# Mutating a nanobody against a putative gamma-glutamylcyclotransferase

The target, a putative gamma-glutamylcyclotransferase: MNRLFVYGTLCPNRENAHILGGIGGDWQKAFVRGTVHILDWGPDKGLPAIVLNQKDALVEGYLFSTEKLQENWQMLDDFEGFQYQRVQTEVHLDSGEKILAWTYVMKEQD

The starting nanobody, numbered sequentially rather than by an antibody scheme: QGQLVESGGGLVQPGGSLRLSCADAGSISRNFIMGWYRQAPGKERELVARILVVGQIEYADFVKGRFTISRDNAKSTLYLQMNSLKPEDTAMYYCAKEKPSKDGTNTVYWGQGTRVTVSA

Co-folded model of the target and the binder:
């Protein structure tokens, strides 16, 4: 899977855009169904974390596509940290097409 | 945390060259932003050059064309090749190691610095 959906500081023109920009790839506006929460604890306090739910509204973000993601998943997982987990989800494109991609979501709690 | 140790500074005439080195006792990895900063007497510390997480290189405007940053991950060493040195390049030069944070408020680890003096 050579696609990553982002909705936070990894997005274009955001604080950490240089990370995906350095990998290099193609960008598209995209959407996932879910609810964005603001973390209220831990090192990522104050940052958005989505909970995916097919019955929720569309959340706008960006789809990043490149085969170079294969060699960068460990670095991205380390960057995102323990309050997030990487899952596969259906992403909606402006064209109406739906495509499978990875995204970082709120880590499940007991 | 490892210590960052700079070396290679010294006294050089205008137009001369120096190569600065920065050794990291811990390790240099692609997960860190590595950079060179400088501070002249009475001035604030300013970016000279840095290598971002995935290898993109940024130079300060005043450096364009004269300095080259590079790193050797096997030796855990960051380099700054300084050519066409000018008196205004006189400063203490610091190596920095920075881990990106998700909100952009990165923790920066500094070396002790190496002095560069460019004088006629």
């Amino acid at each position: 899977m050579n696609r990553l959906f982002v909705y936070g500081t990894l997005c274009p023109n955001r604080e950490n855009a240089h990370i995906l920009g350095g990998i290099g790839g193609d960008w598209q506006k995209a959407f996932v169904r879910g609810t964005v929460h603001i973390l209220d604890w831990g090192p990522d306090k104050g940052l958005p974390a989505i909970v995916l739910n097919q019955k929720d509204a569309l959340v706008e973000g960006y789809l990043f596509s490149t085969e170079k993601l294969q060699e960068n998943w460990q670095m991205l997982d380390d960057f995102e940290g323990f309050q997030y987990q990487r899952v596969q989800t259906e992403v909606h494109l402006d064209s109406g097409e739906k495509i499978l991609a990875w995204t970082y979501v709120m880590k499940e709690q007991d | 945390q490892g210590q960052l140790v700079e070396s290679g500074g010294g006294l050089v005439q205008p137009g001369g060259s120096l190569r600065l080195s920065c050794a990291d006792a811990g390790s240099i990895s692609r997960n860190f932003i590595m950079g060179w900063y400088r501070q002249a007497p009475g001035k604030e510390r300013e970016l000279v050059a840095r290598i971002l997480v995935v290898g993109q290189i940024e130079y300060a405007d005043f450096v364009k064309g004269r300095f080259t940053i590079s790193r050797d991950n096997a030796k855990s060493t960051l380099y700054l090749q300084m050519n066409s040195l000018k008196p205004e390049d006189t400063a203490m030069y610091y190596c920095a190691k920075e881990k990106p944070s998700k909100d952009g408020t990165n923790t920066v680890y500094w070396g002790q610095g190496t002095r560069v003096t460019v004088s006629a």

Every structure and every effect on binding described here is computed, not measured.

## Step 1: V53M and S101L

The binder's V53, in CDR2, rests against target M75, while its S101, in CDR3, makes a backbone hydrogen bond to target N16. Under V53M and S101L, predicted binding is better, and both mutations carry forward.

M53 reaches target I19 as well as M75, so a longer, flexible side chain may cover this hydrophobic patch more fully. L101 keeps the backbone bond. Elsewhere, binder N31 and P100 gain contacts, and binder K102 loses a backbone bond to target N16. Neither mutation can take the credit alone.

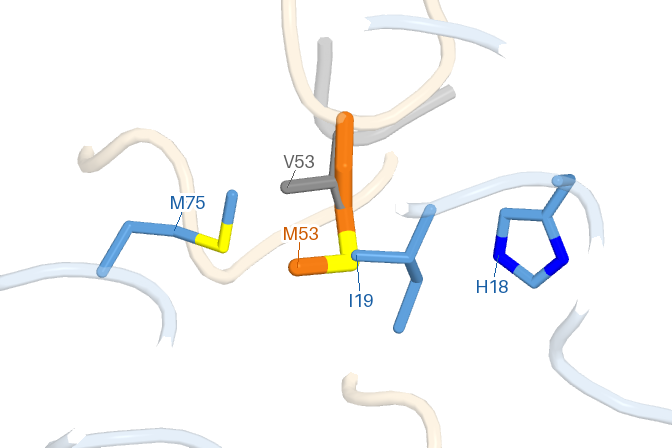
V53M beside target H18, I19 and M75, with the old side chain gray, the new one orange and target residues blue. Here and below, any dashes link polar atoms that lie close in one sampled model; only those that persist from model to model count as bonds in the text.

## Step 2: L52G, Q56N and K102R

In CDR2, L52 has no steady contact and Q56 grazes target G21 and G22. K102, in CDR3, lies against target L47, F79, E80 and Y84, with a salt bridge to E80 and hydrogen bonds to Y84 and, through its backbone, T9. The model estimates that these mutations greatly diminish binding, so they are dropped.

The variant cannot be placed reliably on the target, which leaves no contacts to explain the loss.

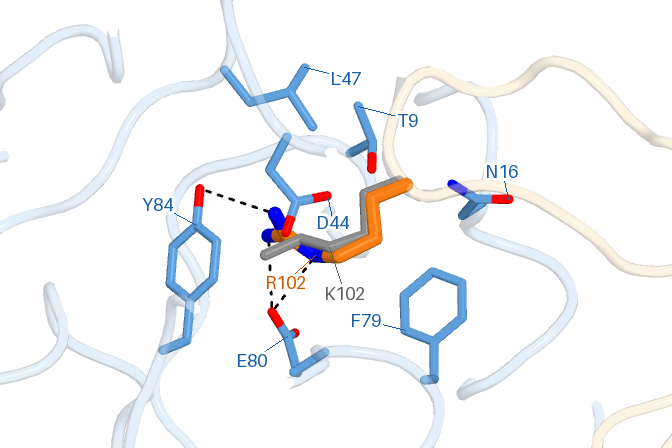
K102R among target L47, F79, E80 and Y84.

## Step 3: N31V and V54L

N31, in CDR1, hydrogen-bonds to the backbone of target M75, and V54, in CDR2, sits against target G22 and I23. The variant is predicted to bind worse and is set aside.

Valine cannot make the side-chain hydrogen bond, and V31 only brushes target M75 and D78. L54 extends to target M75, and binder Q56 gains a bond to the backbone of target H18. The lost bond or the extra bulk at 54 may outweigh these additions.

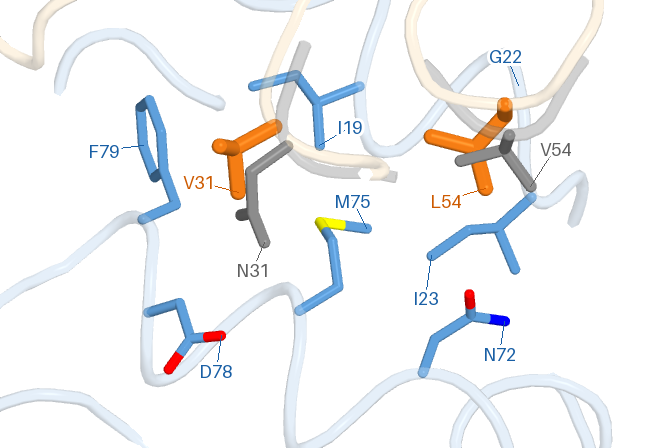
V54L and N31V near target G22, I23, M75 and D78.

## Step 4: M53I, Q56T and L101F

M53 touches target I19 and M75, Q56 skims target G21 and G22, and the L101 backbone bonds to target N16. These mutations leave a much weaker predicted binder and are discarded.

No dependable complex emerges. Branched isoleucine may lack methionine's reach, but either of the other changes could be responsible.

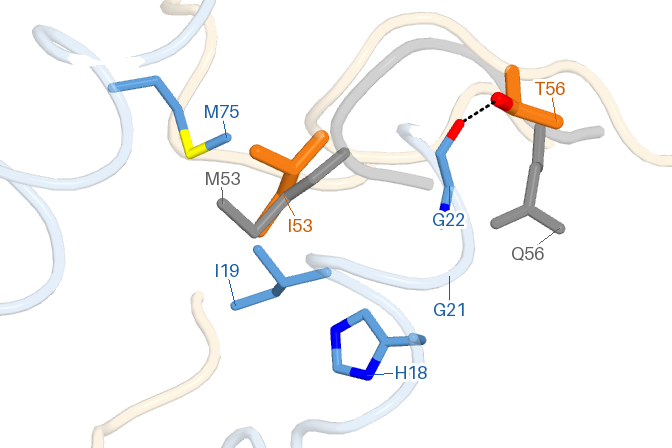
M53I and Q56T near target I19, G21, G22 and M75.

## Step 5: K102R

K102, the binder's salt-bridge partner for target E80, now changes alone. After K102R, the binder is expected to hold on about as tightly as the best design so far, and lysine stays.

Arginine reproduces lysine's contacts, and binder D103 now meets target L47. Both side chains offer a positive charge on a long stalk, which probably explains the tolerance.

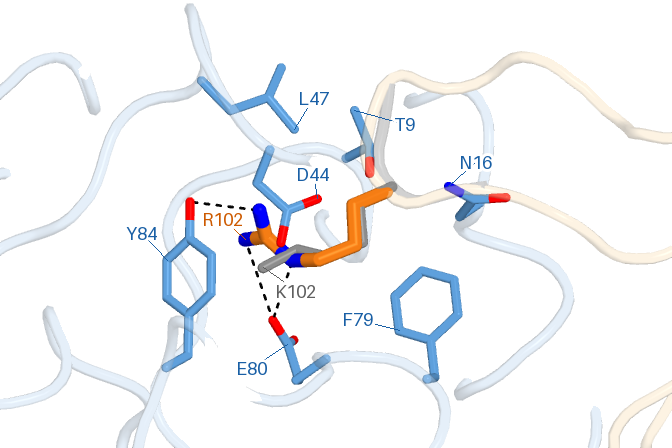
K102R with target T9, L47, E80 and Y84.

## Step 6: V54T

Binder V54 lies against G22 and I23 on a target helix. Under V54T, predicted binding is worse, so valine remains.

Threonine touches the same residues and has nearly the same shape, but replaces a methyl group with a hydroxyl. The likely cost is burying a polar group without a hydrogen-bond partner.

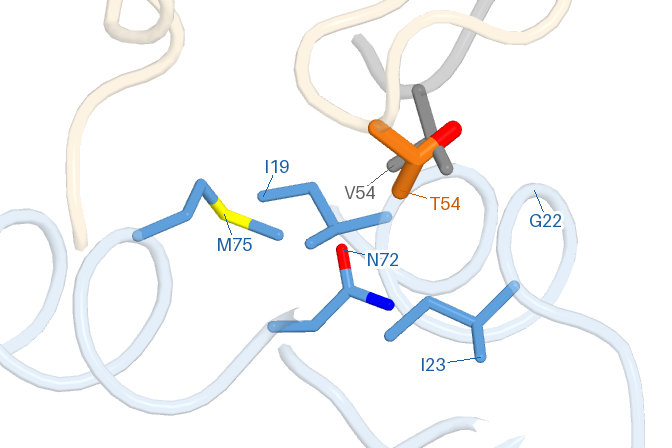
V54T facing target G22 and I23.

## Step 7: N31I and K102R

N31 bonds to the backbone of target M75, and K102 pairs with target E80. The model estimates that the two mutations reduce binding, and neither is kept.

I31 trades the hydrogen bond for contact with target D78, while R102 preserves lysine's interactions. Since K102R alone is neutral, the trade at 31 is the likelier cause.

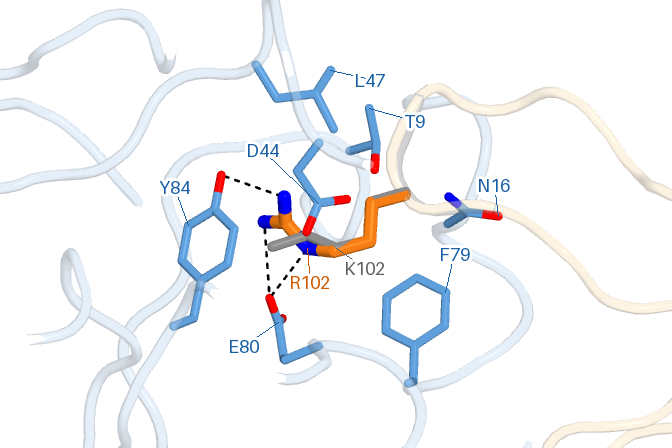
K102R beside target F79, E80 and Y84.

## Step 8: R30A, N31Q and I33V

All three positions lie in CDR1. R30 hydrogen-bonds to target N72 and the E71 backbone, N31 bonds to the target's M75 backbone, and I33 grazes target H18. The variant is predicted to bind worse and is dropped.

Its placement is uncertain. Alanine cannot make arginine's side-chain bonds, a plausible cost that this step does not isolate.

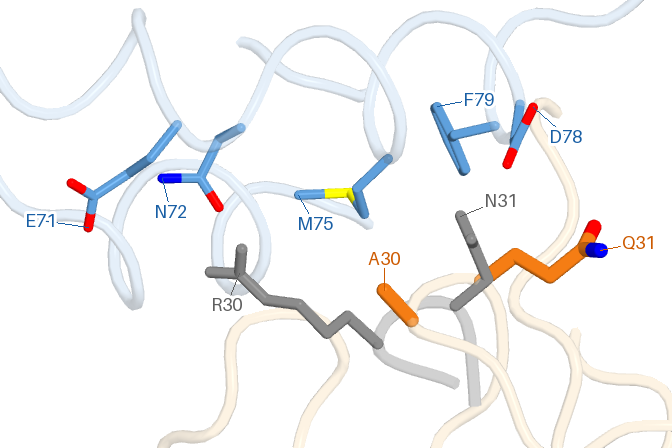
N31Q and R30A near target E71, N72 and M75.

## Step 9: I33E, P100T and K102F

I33 brushes target H18, P100 in CDR3 rests on that same histidine, and K102 pairs with target E80. The mutations leave a far weaker binder in the prediction, and none is retained.

There is no trustworthy structure to inspect. Phenylalanine cannot form the salt bridge, though the changes around target H18 may also matter.

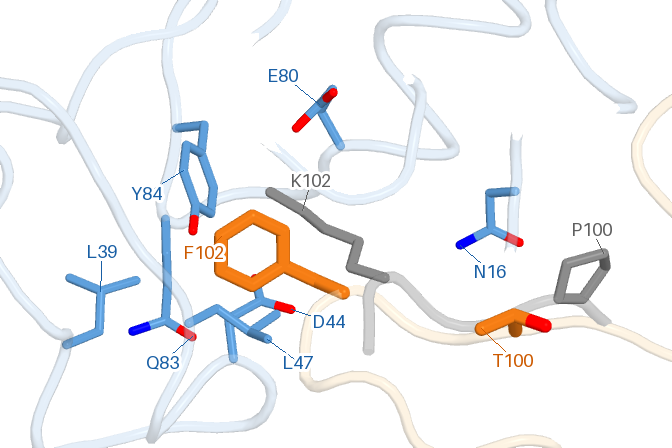
K102F and P100T, laid onto the earlier design's pose, near target N16, L47, E80 and Y84.

## Step 10: I28S, N31I and V54A

I28, in CDR1, has no steady contact. N31 bonds to the target's M75 backbone, and V54 touches target G22 and I23. After these mutations, the binder is predicted to hold on more tightly than the best design so far, and all three carry forward.

S28 stays out of contact, I31 lies against target D78 and F79, and A54 touches target I23. Binder R30 and M53 gain contact with target M75 and F79, respectively. A smaller residue at 54 may let its neighbors settle against the target helix. That could explain why N31I fares differently here than in step 7, although I28S may contribute.

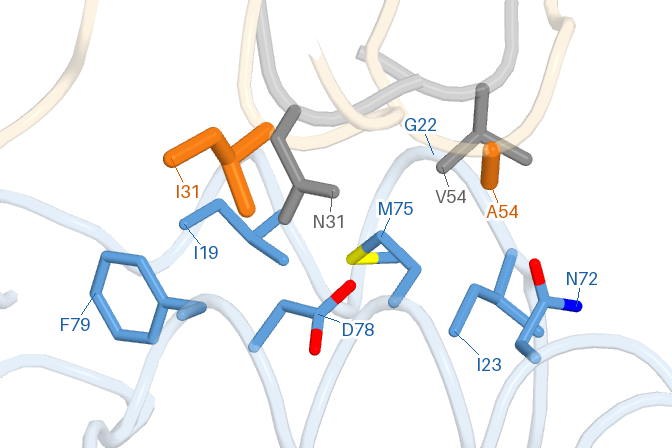
V54A and N31I near target I23, D78 and F79.

## Step 11: Q56N

Binder Q56 now rests on target G22. Under Q56N, predicted binding is better, and this becomes the best design so far.

N56 keeps that contact, and binder A54 now reaches G22 too. Asparagine carries the same amide on a chain one carbon shorter, which may let CDR2 sit closer to a glycine, where no side chain protrudes.

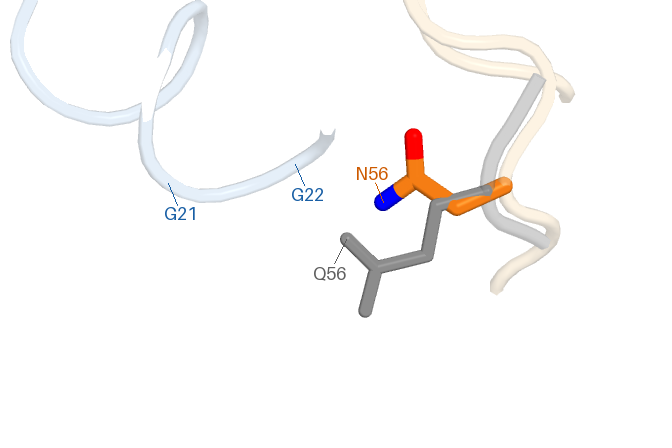
Q56N beside target G21 and G22.

## Step 12: K102R and T105K

K102 now bonds to the backbone of target E80 as well as pairing with its charge. T105, also in CDR3, has no lasting contact. The model estimates that the pair weakens binding, so it is dropped.

R102 loses the E80 backbone bond but adds a salt bridge to target D44 and hydrogen bonds to target N16 and Y84. K105 finds no steady partner. The contacts do not explain the decline.

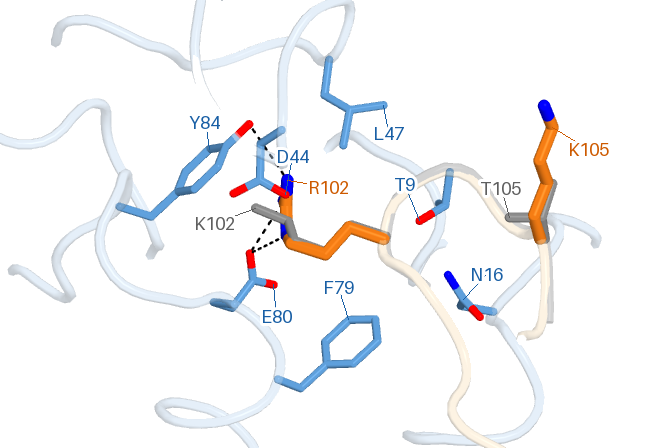
K102R and T105K with target N16, D44, E80 and Y84.

## Step 13: L52G, K99R and K102R

Neither L52 in CDR2 nor K99 in CDR3 steadily touches the target, while K102 engages target E80. The variant is predicted to bind about as well and is not adopted.

G52 and R99 remain out of contact, and R102 keeps the salt bridge. Binder R30 loses its contacts, perhaps offset by I31 meeting target M75 and D103 meeting target L47. All of step 2's mutations are present here, so their effect appears to depend on the surrounding sequence.

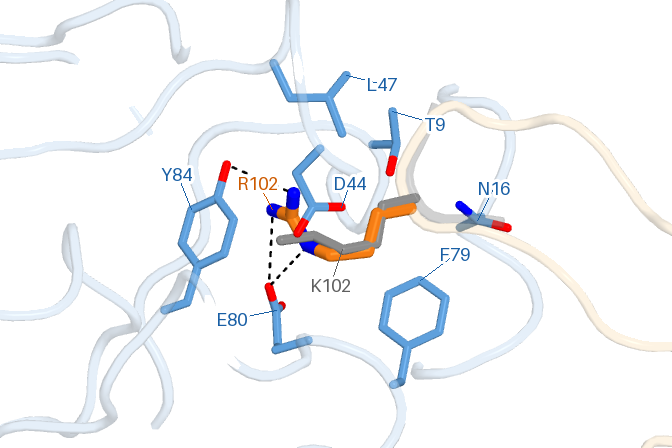
K102R near target L47, F79, E80 and Y84.

## Step 14: K102R

K102, still lying among target L47, F79, E80 and Y84, changes alone. K102R leaves an about equally good predicted binder, and lysine stays.

Arginine bridges to both target D44 and E80 and exchanges the E80 backbone bond for one to Y84, so an extra salt bridge need not bring a net gain. This result also points to T105K as the likely liability in step 12.

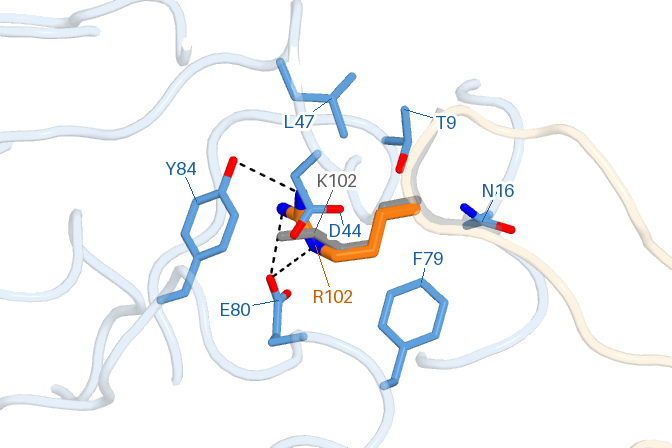
K102R with target D44, E80 and Y84.

## Step 15: A54V

A54 touches target G22 and I23, and this mutation restores the starting valine. After A54V, the binder is expected to hold on more loosely than the best design so far, so alanine stays.

V54 touches the same residues, but binder N56 loses contact with target G22. This isolates a benefit of alanine in this design, probably because valine's bulk holds the loop away from the helix.

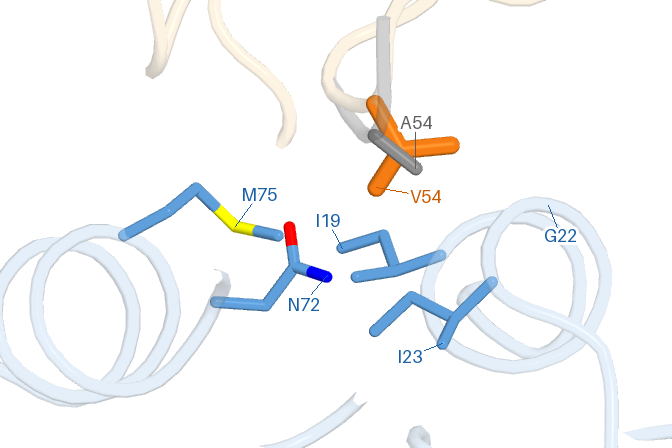
A54V against target G22 and I23.

## Step 16: P100L, K102H and G104K

In CDR3, P100 rests on target H18, K102 pairs with target E80, and G104 skims target T9, E15 and N16. Under these mutations, predicted binding is far worse, and all are discarded.

The model finds no convincing arrangement. Histidine is shorter than lysine and mostly uncharged, and replacing proline and glycine could also reshape the loop.

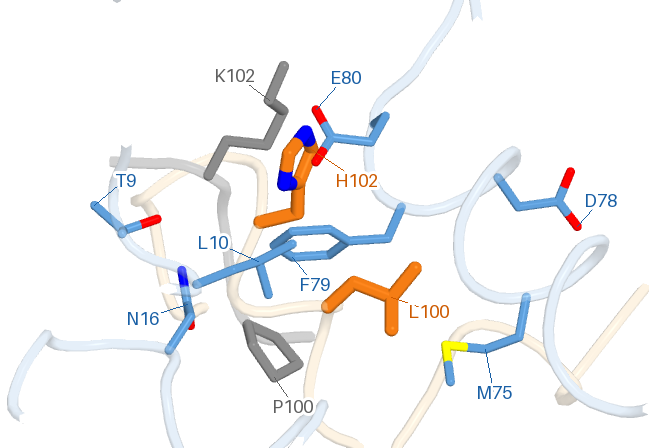
K102H and P100L, laid onto the earlier design's pose, near target T9, N16, F79 and E80.

## Step 17: M53W, N56S and L101H

M53 lies against target I19, M75 and F79, N56 touches target G22, and the L101 backbone bonds to target N16. The model estimates that these mutations sharply diminish binding, and they are dropped.

The binding geometry is unresolved. Rigid tryptophan may be too large for methionine's place, but its effect cannot be separated from the others.

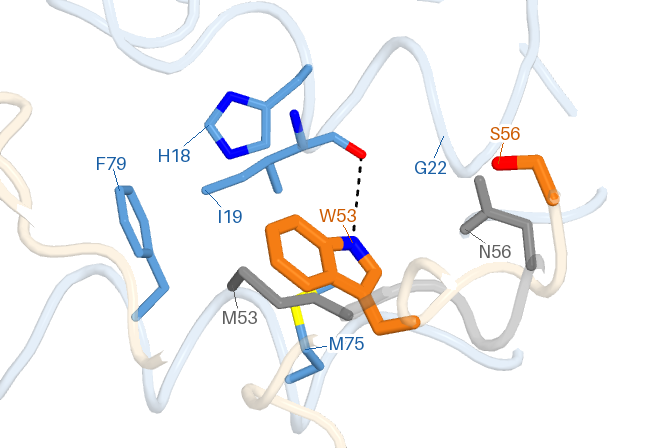
M53W and N56S near target I19, G22, M75 and F79.

## What this target wants from a binder

The best design overall comes from step 11: QGQLVESGGGLVQPGGSLRLSCADAGSSSRIFIMGWYRQAPGKERELVARILMAGNIEYADFVKGRFTISRDNAKSTLYLQMNSLKPEDTAMYYCAKEKPLKDGTNTVYWGQGTRVTVSA

It carries I28S, N31I, V53M, V54A, Q56N and S101L. It is predicted to bind far better than the start, with moderate confidence in the modelled interface.

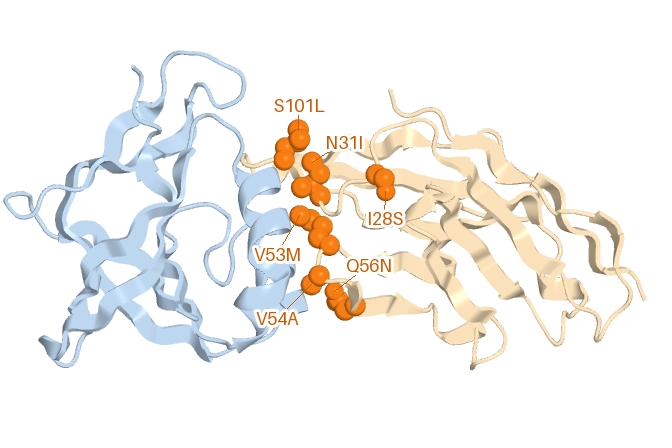
The final complex, with the target pale blue, the binder pale orange and side chains that differ from the start as orange spheres.

In CDR3, the predictions favor a long, positive side chain at 102, either lysine or arginine, to pair with target E80 amid L47, F79 and Y84. Beside it, binder P100 rests on target H18, and position 101 bonds to target N16 through its backbone.

In CDR2, they favor flexible, hydrophobic methionine at 53 against target I19, M75 and F79, although it is never tested alone. The clearest preferences are for small, nonpolar alanine at 54 and compact asparagine at 56, both near target G22. In CDR1, R30 supplies hydrogen bonds to target E71 and N72, while isoleucine at 31, against target D78 and F79, is favored only alongside S28 and A54.

The predictions argue against bulk or polarity at 54 and probably against lysine at 105. Variants that remove the charge at 102 along with P100, or replace M53, fare far worse, though each carries several mutations that could share the blame.